User: Here are a target and a nanobody designed against it.

Target, a DUF1653 domain-containing protein from Katanobacteria: MSHTSQEELQSRIHDACQRVDVSATYFHYKDIDRLKPYKIVSIALDEATEEVCVVYQAQYGERLTWIRTVQDFCSNVEVENVELARFSR

Starting nanobody: QVQLVQSGGGLVQAGGSLRLSCAASVRLSDLAYMGWYRQAPGKQRELVADITRYDIPNYADSGKGRFTISRDNAKNTVYLQMNRLKPEDTAVYYCHAQDFDLYSDLAWGQGTQVTVSS

Predicted structure:
């Protein structure tokens, strides 16, 4: 089994930071009224898959911390034939 | 249907204090959390503070250090104590209750005007 070089992993993190603004507040597409804000805690690597992930935390309620791959976090969803960003700032 | 009845609010000079109250028609332990949002003219509604069924408060940056949220289970009521009020706190304040379905709002209060004059 080959491992990705540290240089390649750092490049993936750099690219993720260009797609995800770690200083911004994000909202989930189901949060129509934008009442449930999330802040980015960090960009991290999944050790098992070597995928780059977004760690983000709810700024409401119990302030749960969540994780998704950057690809999933930045993806679009289709709602009634309209494409929406899964998370938007 | 959960009903939320707000009281408090009004006109106050800068530096003053107000306490908002929100009484729920159900036990507070049946809700995931309750809290307060506000909406100033021309702005989006924004979170001010909330408190979980386990009495864990959460505050937005705008009121941190000046506002205190608390609850009284016997009266099914949540309170927002607002101290050192500033003109930028002027807004309509809405009580909000959330059940355990994260993206389905349960109930909103009727709103109360808070006006802070200089």
């Amino acid at each position: 089994m080959s491992h990705t070089s540290q240089e390649e992993l750092q490049s993936r993190i750099h690219d993720a930071c260009q797609r995800v603004d770690v200083s911004a507040t994000y909202f989930h597409y189901k949060d129509i009224d934008r009442l449930k804000p999330y802040k980015i805690v960090s960009i991290a690597l999944d050790e098992a898959t070597e995928e780059v992930c977004v760690v983000y935390q709810a700024q409401y309620g119990e302030r749960l911390t969540w994780i998704r791959t950057v690809q999933d976090f930045c993806s679009n969803v289709e709602v009634e034939n309209v494409e929406l960003a899964r998370f938007s700032r | 249907q959960v009903q939320l009845v707000q009281s408090g609010g009004g006109l106050v000079q800068a530096g003053g204090s107000l306490r908002l109250s929100c009484a729920a028609s159900v036990r507070l332990s049946d809700l995931a959390y309750m809290g307060w949002y506000r909406q100033a003219p021309g702005k989006q509604r924004e979170l001010v503070a909330d408190i979980t069924r386990y009495d864990i408060p959460n505050y937005a940056d705008s009121g941190k250090g000046r506002f205190t949220i608390s609850r009284d289970n016997a009266k099914n009521t949540v309170y927002l104590q607002m101290n050192r009020l500033k003109p930028e706190d002027t807004a309509v304040y809405y009580c909000h209750a959330q059940d355990f379905d994260l993206y389905s709002d349960l109930a909103w209060g009727q709103g109360t005007q808070v006006t802070v004059s200089s």

Where do they meet?

Advisor: The site is mostly target loops, including a charged stretch from His28 to Lys36 and a segment around Tyr60, with strand residues such as Tyr38 alongside. The binder's CDR3 faces the charged stretch, CDR1 and CDR2 meet the Tyr60 segment, and framework residues cover the target's Leu35. Numbering is sequential along each chain, not by an antibody scheme. However plausible they seem, all structures and binding effects here are computed, not measured.

User: What does Tyr103Pro do in the binder's CDR3?

Advisor: Predicted binding is reduced. Tyr103 lies against the target's His28, Lys30, Asp31 and Lys36 and hydrogen-bonds to its Tyr38. Proline lacks that reach and constrains the backbone, which may be why the variant has no reliable pose.

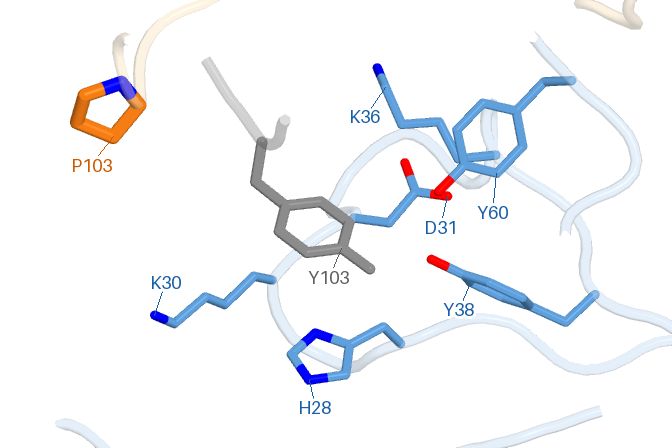
Tyr103Pro laid onto the earlier pose near His28, Lys30 and Tyr38, with the old side chain gray, the new one orange and target residues blue. The close-ups each come from a single predicted structure, whose polar contacts are dashed; only those that persist from model to model count as bonds in the text.

User: And Asp105Glu, also in CDR3?

Advisor: Predicted binding is essentially unchanged. Asp105 forms a salt bridge with the target's Lys36 but sits near its like-charged Asp33. Glutamate keeps no steady contact, while the binder's Leu102 gains a backbone hydrogen bond to Lys36. The losses and gains may cancel, and Asp105 stays.

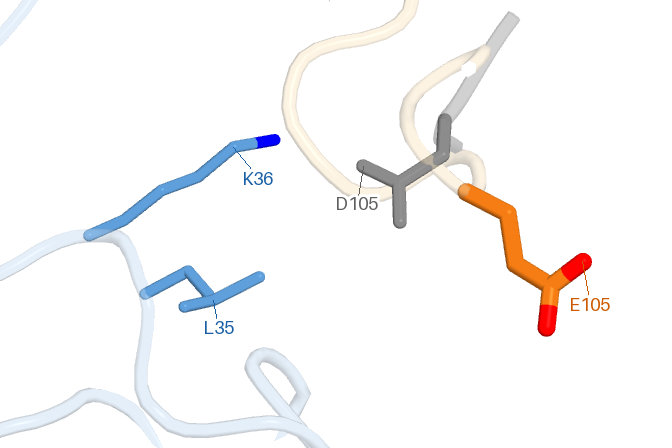
Asp105Glu beside the target's Leu35 and Lys36.

User: What about Tyr103Lys?

Advisor: It underperforms in silico, with an uncertain placement. Lysine gives up the ring's packing and brings a positive charge near the target's Lys30, Lys36 and Arg68, which may repel it.

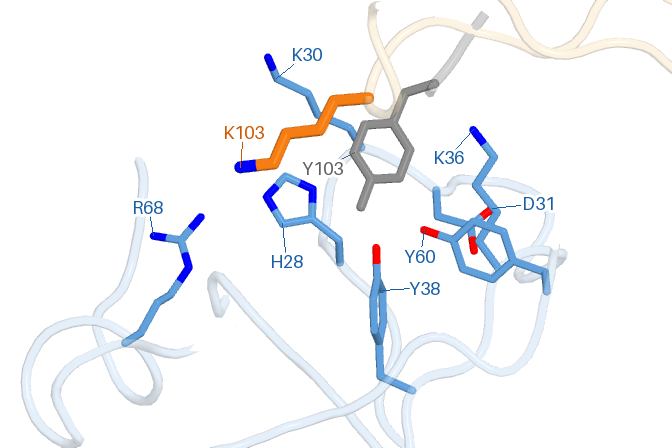
Tyr103Lys near the target's Lys30, Lys36 and Arg68.

User: How does Pro57Glu/His96Leu fare?

Advisor: Predicted affinity is lower, and the pose is doubtful. Pro57 in CDR2 has no steady target contact, and His96 in CDR3 only grazes the target's Lys36, so the contacts don't explain the loss.

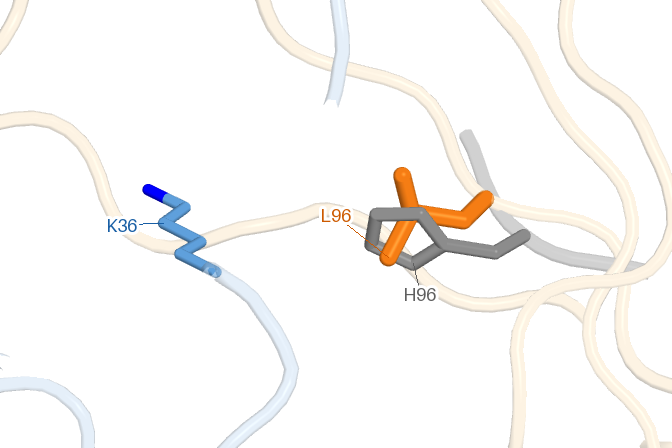
His96Leu beside the target's Lys36.

User: And Leu102Phe/Tyr103Ala?

Advisor: The pair is predicted to weaken binding. Leu102, in CDR3, rests against the target's Lys36 and Tyr60. Phenylalanine adds bulk there while alanine removes the neighboring ring and hydroxyl. Either could be responsible, and no dependable pose emerges.

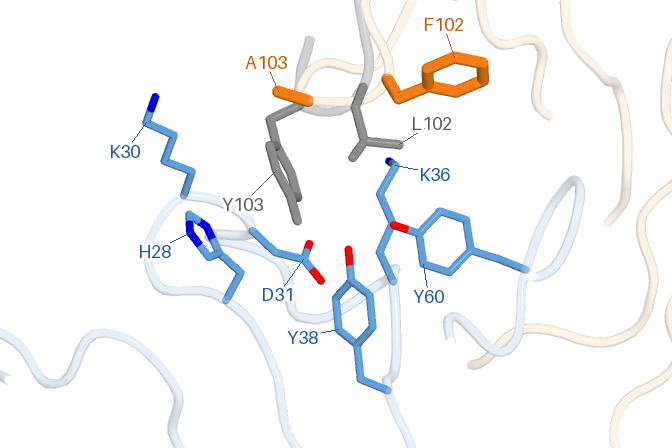
Leu102Phe/Tyr103Ala laid onto the earlier pose near the target's His28, Lys36, Tyr38 and Tyr60.

User: What happens with Tyr33Trp/Leu102His?

Advisor: Predicted binding is weaker. The binder's Tyr33, in CDR1, lies on the target's Tyr60 and Gly61. Tryptophan may crowd that spot, and histidine is more polar than the leucine it replaces, but the model cannot place this variant with confidence.

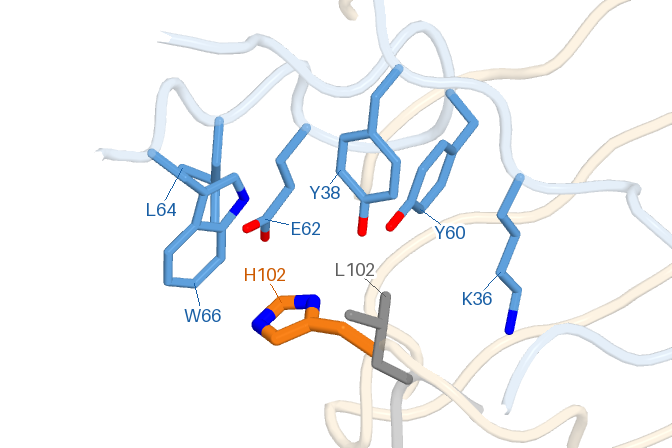
Leu102His near the target's Lys36, Tyr60 and Trp66.

User: And Pro57Asn/Leu102Gln?

Advisor: This variant underperforms in silico and lacks a trustworthy pose. Glutamine puts an amide where leucine gives nonpolar contact with the target's Tyr60, though losing proline's rigidity in CDR2 could also matter.

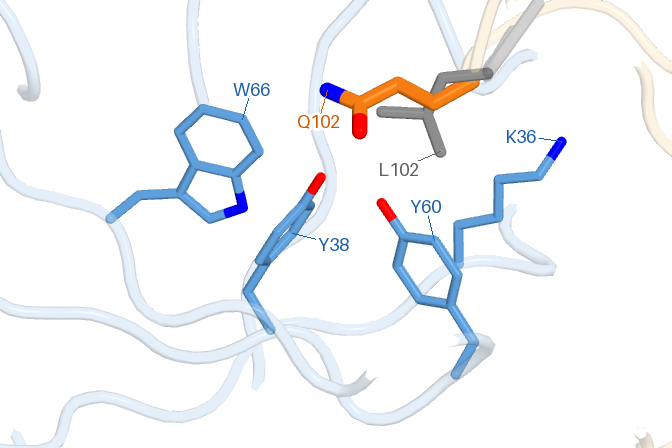
Leu102Gln near the target's Lys36, Tyr38 and Tyr60.

User: What does Asp50Asn do in CDR2?

Advisor: Predicted binding is improved, making this the best design so far. Asparagine keeps aspartate's hydrogen bond to the target's Gly61 backbone and leans on Gly61 instead of Tyr60. The binder's Leu102 gains a backbone hydrogen bond to Lys36, while its Tyr33 leaves Tyr60 and its Thr52 leaves Gly61. A neutral amide may be easier to bury in this arrangement.

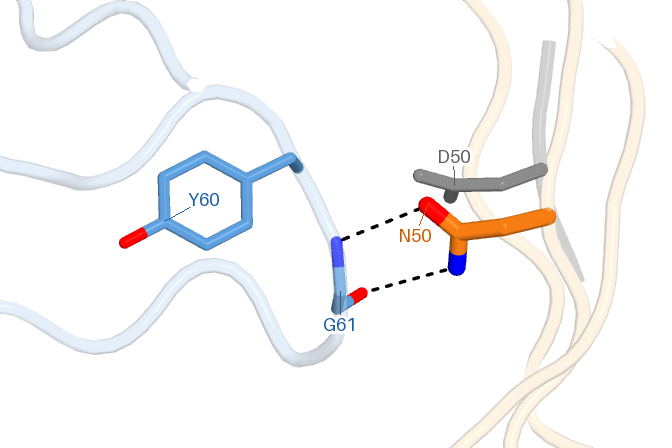
Asp50Asn beside the target's Tyr60 and Gly61.

User: With Asn50 in place, what about Thr52His/Gln98Trp?

Advisor: Predicted affinity is much lower, with no credible pose. Thr52 in CDR2 touches the target's Glu62, and Gln98 in CDR3 hydrogen-bonds to its Lys36. Both replacements are bulkier, and tryptophan cannot accept that bond as glutamine does.

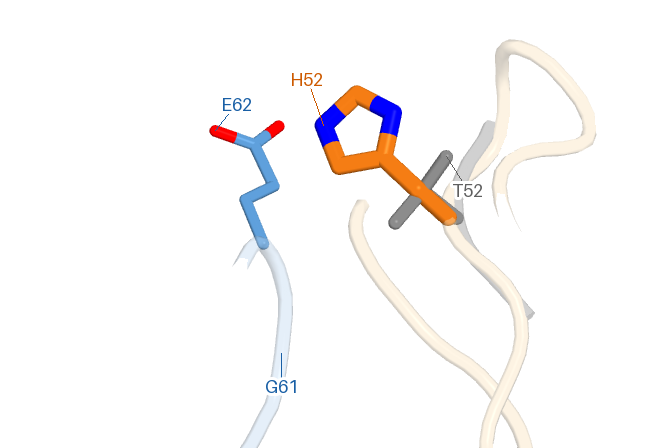
Thr52His laid onto the earlier pose beside the target's Gly61 and Glu62.

User: And Asn50Asp/Leu102Lys?

Advisor: Predicted binding is reduced, and the placement is unreliable. This undoes the previous gain and puts a positive charge where Leu102 meets the target's Lys36. Repulsion is plausible, but the reversal alone could account for a drop.

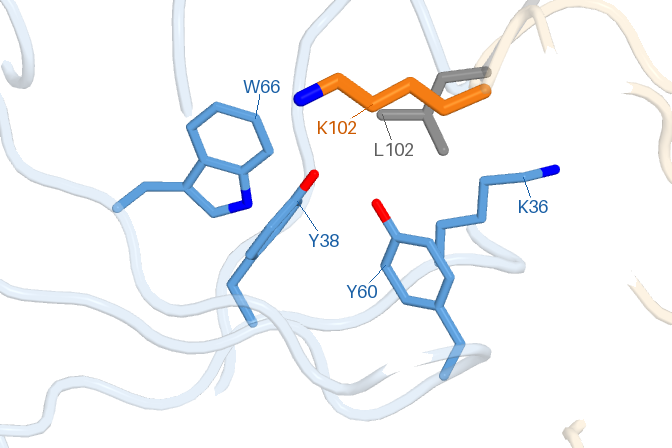
Leu102Lys near the target's Lys36 and Tyr60.

User: How about Tyr33Phe/Asn50Gly?

Advisor: It is predicted to weaken binding greatly. Both original residues touch the target's Gly61. Phenylalanine drops a hydroxyl, and glycine removes the side chain that hydrogen-bonds there. With the pose unresolved, their shares of the loss are unknown.

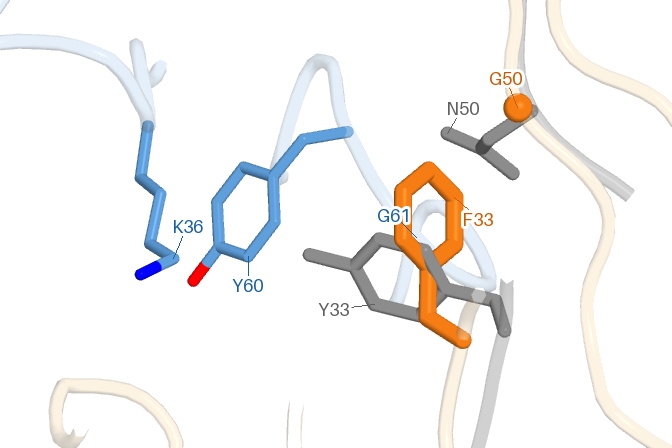
Tyr33Phe/Asn50Gly near the target's Tyr60 and Gly61.

User: What about Leu102Ile/Tyr103Val?

Advisor: Predicted binding is far weaker, without a settled pose. Both new side chains branch near the backbone, which may distort CDR3 where it meets the target's Lys36. Valine also cannot hydrogen-bond to the target's Tyr38.

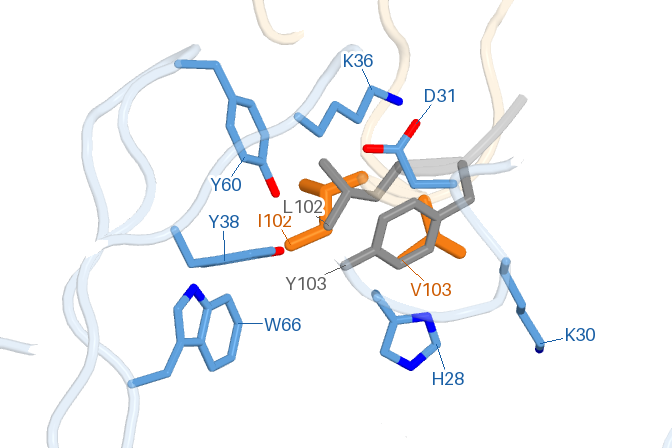
Leu102Ile/Tyr103Val near the target's His28, Lys36, Tyr38 and Tyr60.

User: And Tyr54Gly/Leu102Ile?

Advisor: This one underperforms badly in silico, and its pose is uncertain. Tyr54 in CDR2 only brushes the target's Glu62. The shared isoleucine suggests that leucine's shape matters against the target's Lys36 and Tyr60, but no variant isolates it.

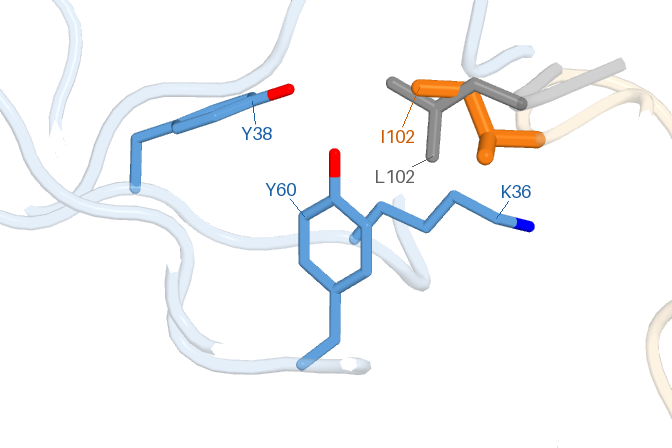
Leu102Ile near the target's Lys36, Tyr38 and Tyr60.

User: What does Asn58Glu do in CDR2?

Advisor: Predicted affinity is sharply lower, with no convincing placement. Asn58 lies against the target's Arg63 and hydrogen-bonds to it. Glutamate would seem a natural partner for arginine, so the contacts leave this result unexplained.

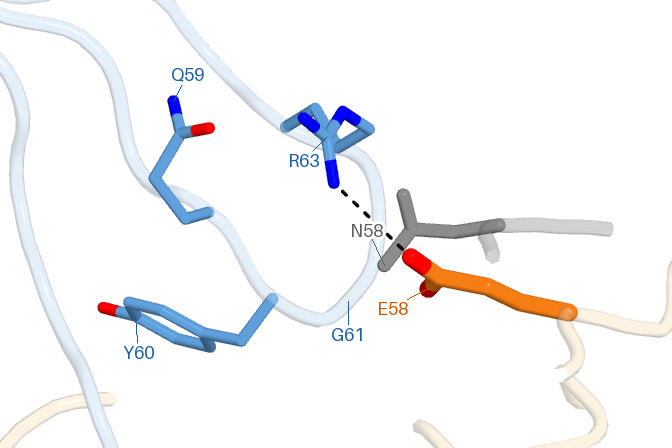
Asn58Glu near the target's Gln59, Gly61 and Arg63.

User: And Tyr33Asn?

Advisor: Predicted binding is greatly reduced. The binder's tyrosine covers the target's Gly61, where the absence of a side chain lets a ring lie close. Asparagine probably cannot fill that space, though the variant's pose is in doubt.

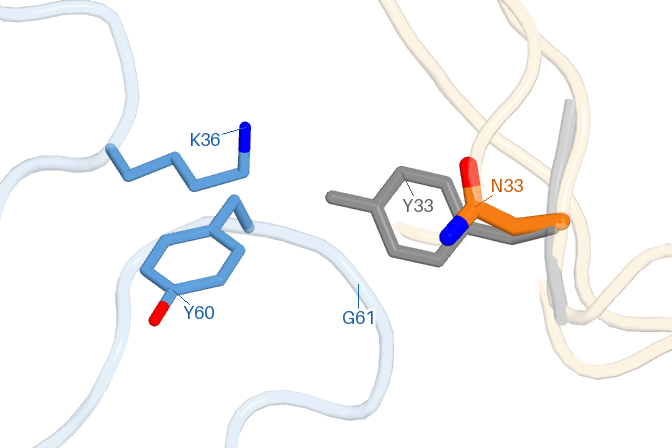
Tyr33Asn laid onto the earlier pose near the target's Tyr60 and Gly61.

User: What happens with Asn50Asp/Asn58Gly?

Advisor: It outperforms the Asn50 design in silico and becomes the best design so far. Asp50 keeps the hydrogen bond to the target's Gly61 backbone and gains a salt bridge with Arg63, which Gly58 now scarcely touches. The binder's Tyr33 regains Tyr60, while its Asp105 moves away from both Lys36 and Asp33.

Only Gly58 distinguishes this variant from the start. Removing that side chain may let Arg63 reach Asp50, giving the charge a partner it previously lacked.

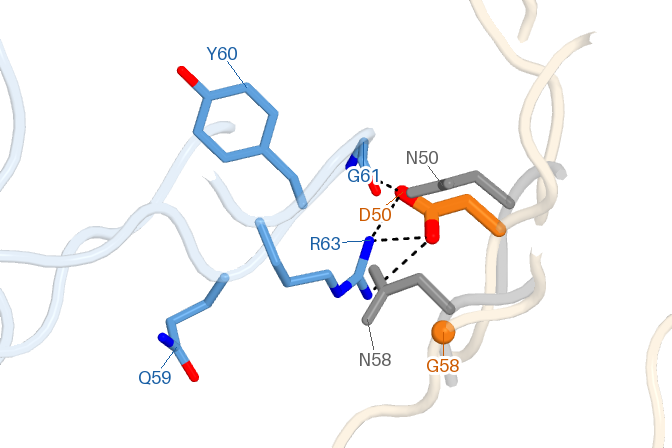
Asn50Asp/Asn58Gly near the target's Tyr60, Gly61 and Arg63.

User: From there, what about Gly58Gln/Tyr103Asp?

Advisor: Predicted binding is much stronger, so this is now the best design so far. The pose shifts. Asp103 trades tyrosine's packing and its bond to the target's Tyr38 for salt bridges with Arg68 and Arg86, a hydrogen bond to His28 and a backbone hydrogen bond to Lys30. Gln58 hydrogen-bonds to the target's Gly61 backbone.

Elsewhere, the binder's Arg53 gains a salt bridge and a backbone hydrogen bond with Glu62, and its His96 hydrogen-bonds to Lys36. Asp50 loses its salt bridge, the binder's Leu47 leaves Tyr60, and its Tyr37 loses a hydrogen bond to the Leu35 backbone.

An acid plausibly suits this basic patch in a way that proline, lysine, alanine and valine cannot, but neither edit can take sole credit.

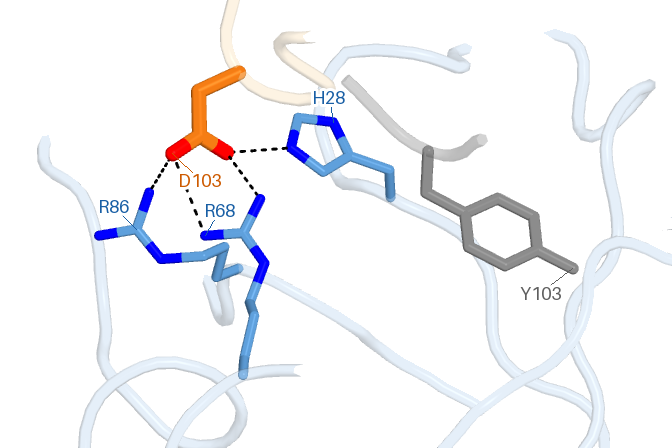
Tyr103Asp with the target's His28, Arg68 and Arg86, the old binder laid onto the new pose.

User: And Asp105Asn/Leu106Ile in CDR3?

Advisor: The pair is predicted to weaken binding substantially, and it yields no reliable pose. In the shifted complex, Asp105 forms a salt bridge with the target's Lys30, and Leu106 rests against that same lysine. Losing the charge, reshaping the packing or both could be the cause.

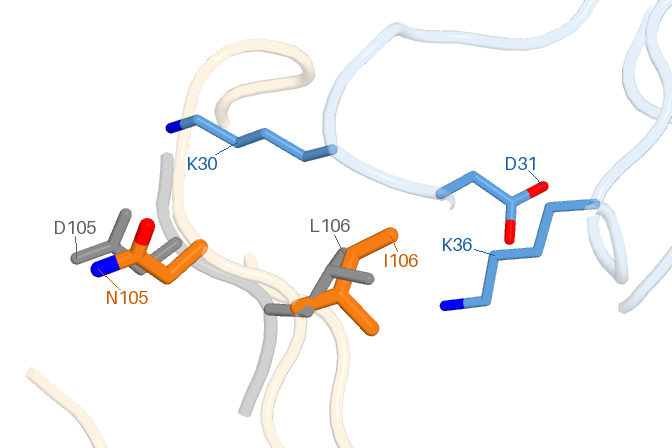
Asp105Asn/Leu106Ile near the target's Lys30, Asp31 and Lys36.

User: Which design is best overall?

Advisor: The one carrying Asn58Gln/Tyr103Asp relative to the start, with position 50 back at aspartate. Its predicted binding is far stronger than the starting design's, and its interface is modelled with confidence.

Final nanobody: QVQLVQSGGGLVQAGGSLRLSCAASVRLSDLAYMGWYRQAPGKQRELVADITRYDIPQYADSGKGRFTISRDNAKNTVYLQMNRLKPEDTAVYYCHAQDFDLDSDLAWGQGTQVTVSS

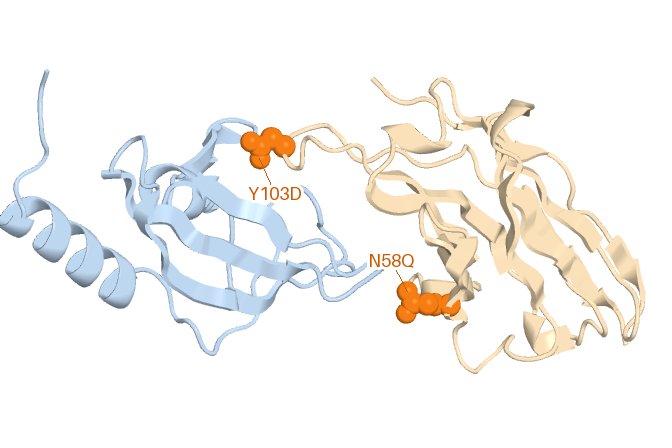
The whole final complex, with the target pale blue, the binder pale orange and side chains that differ from the start as orange spheres.

User: So what does this target want from a binder?

Advisor: The predictions favor acidic CDR3 residues facing its basic side chains: Asp103 at Arg68 and Arg86, and Asp105 at Lys30, supported by Leu106. The binder's His96 and Gln98 supply hydrogen bonds to Lys36.

They also favor nonpolar cover for the target's aromatics. In the final pose, Leu102 lies against Tyr38, Tyr56 and Trp66, with the binder's Ala32 and Phe100 also on Trp66. Framework Tyr37 and Trp108 cover the target's Leu35.

Around the target's Tyr60, Gly61 and Glu62, the favored arrangement is tyrosine at binder position 33, a small threonine at 52, a positive Arg53 and a neutral Gln58 bonding to the backbone. Whether position 50 does better with an acid or an amide seems to depend on position 58.

The predictions argue against glutamate at 58, asparagine at 33, and proline or lysine at 103. Every variant replacing Leu102 also fares worse, though always with a second edit, so keeping it is prudent rather than proven.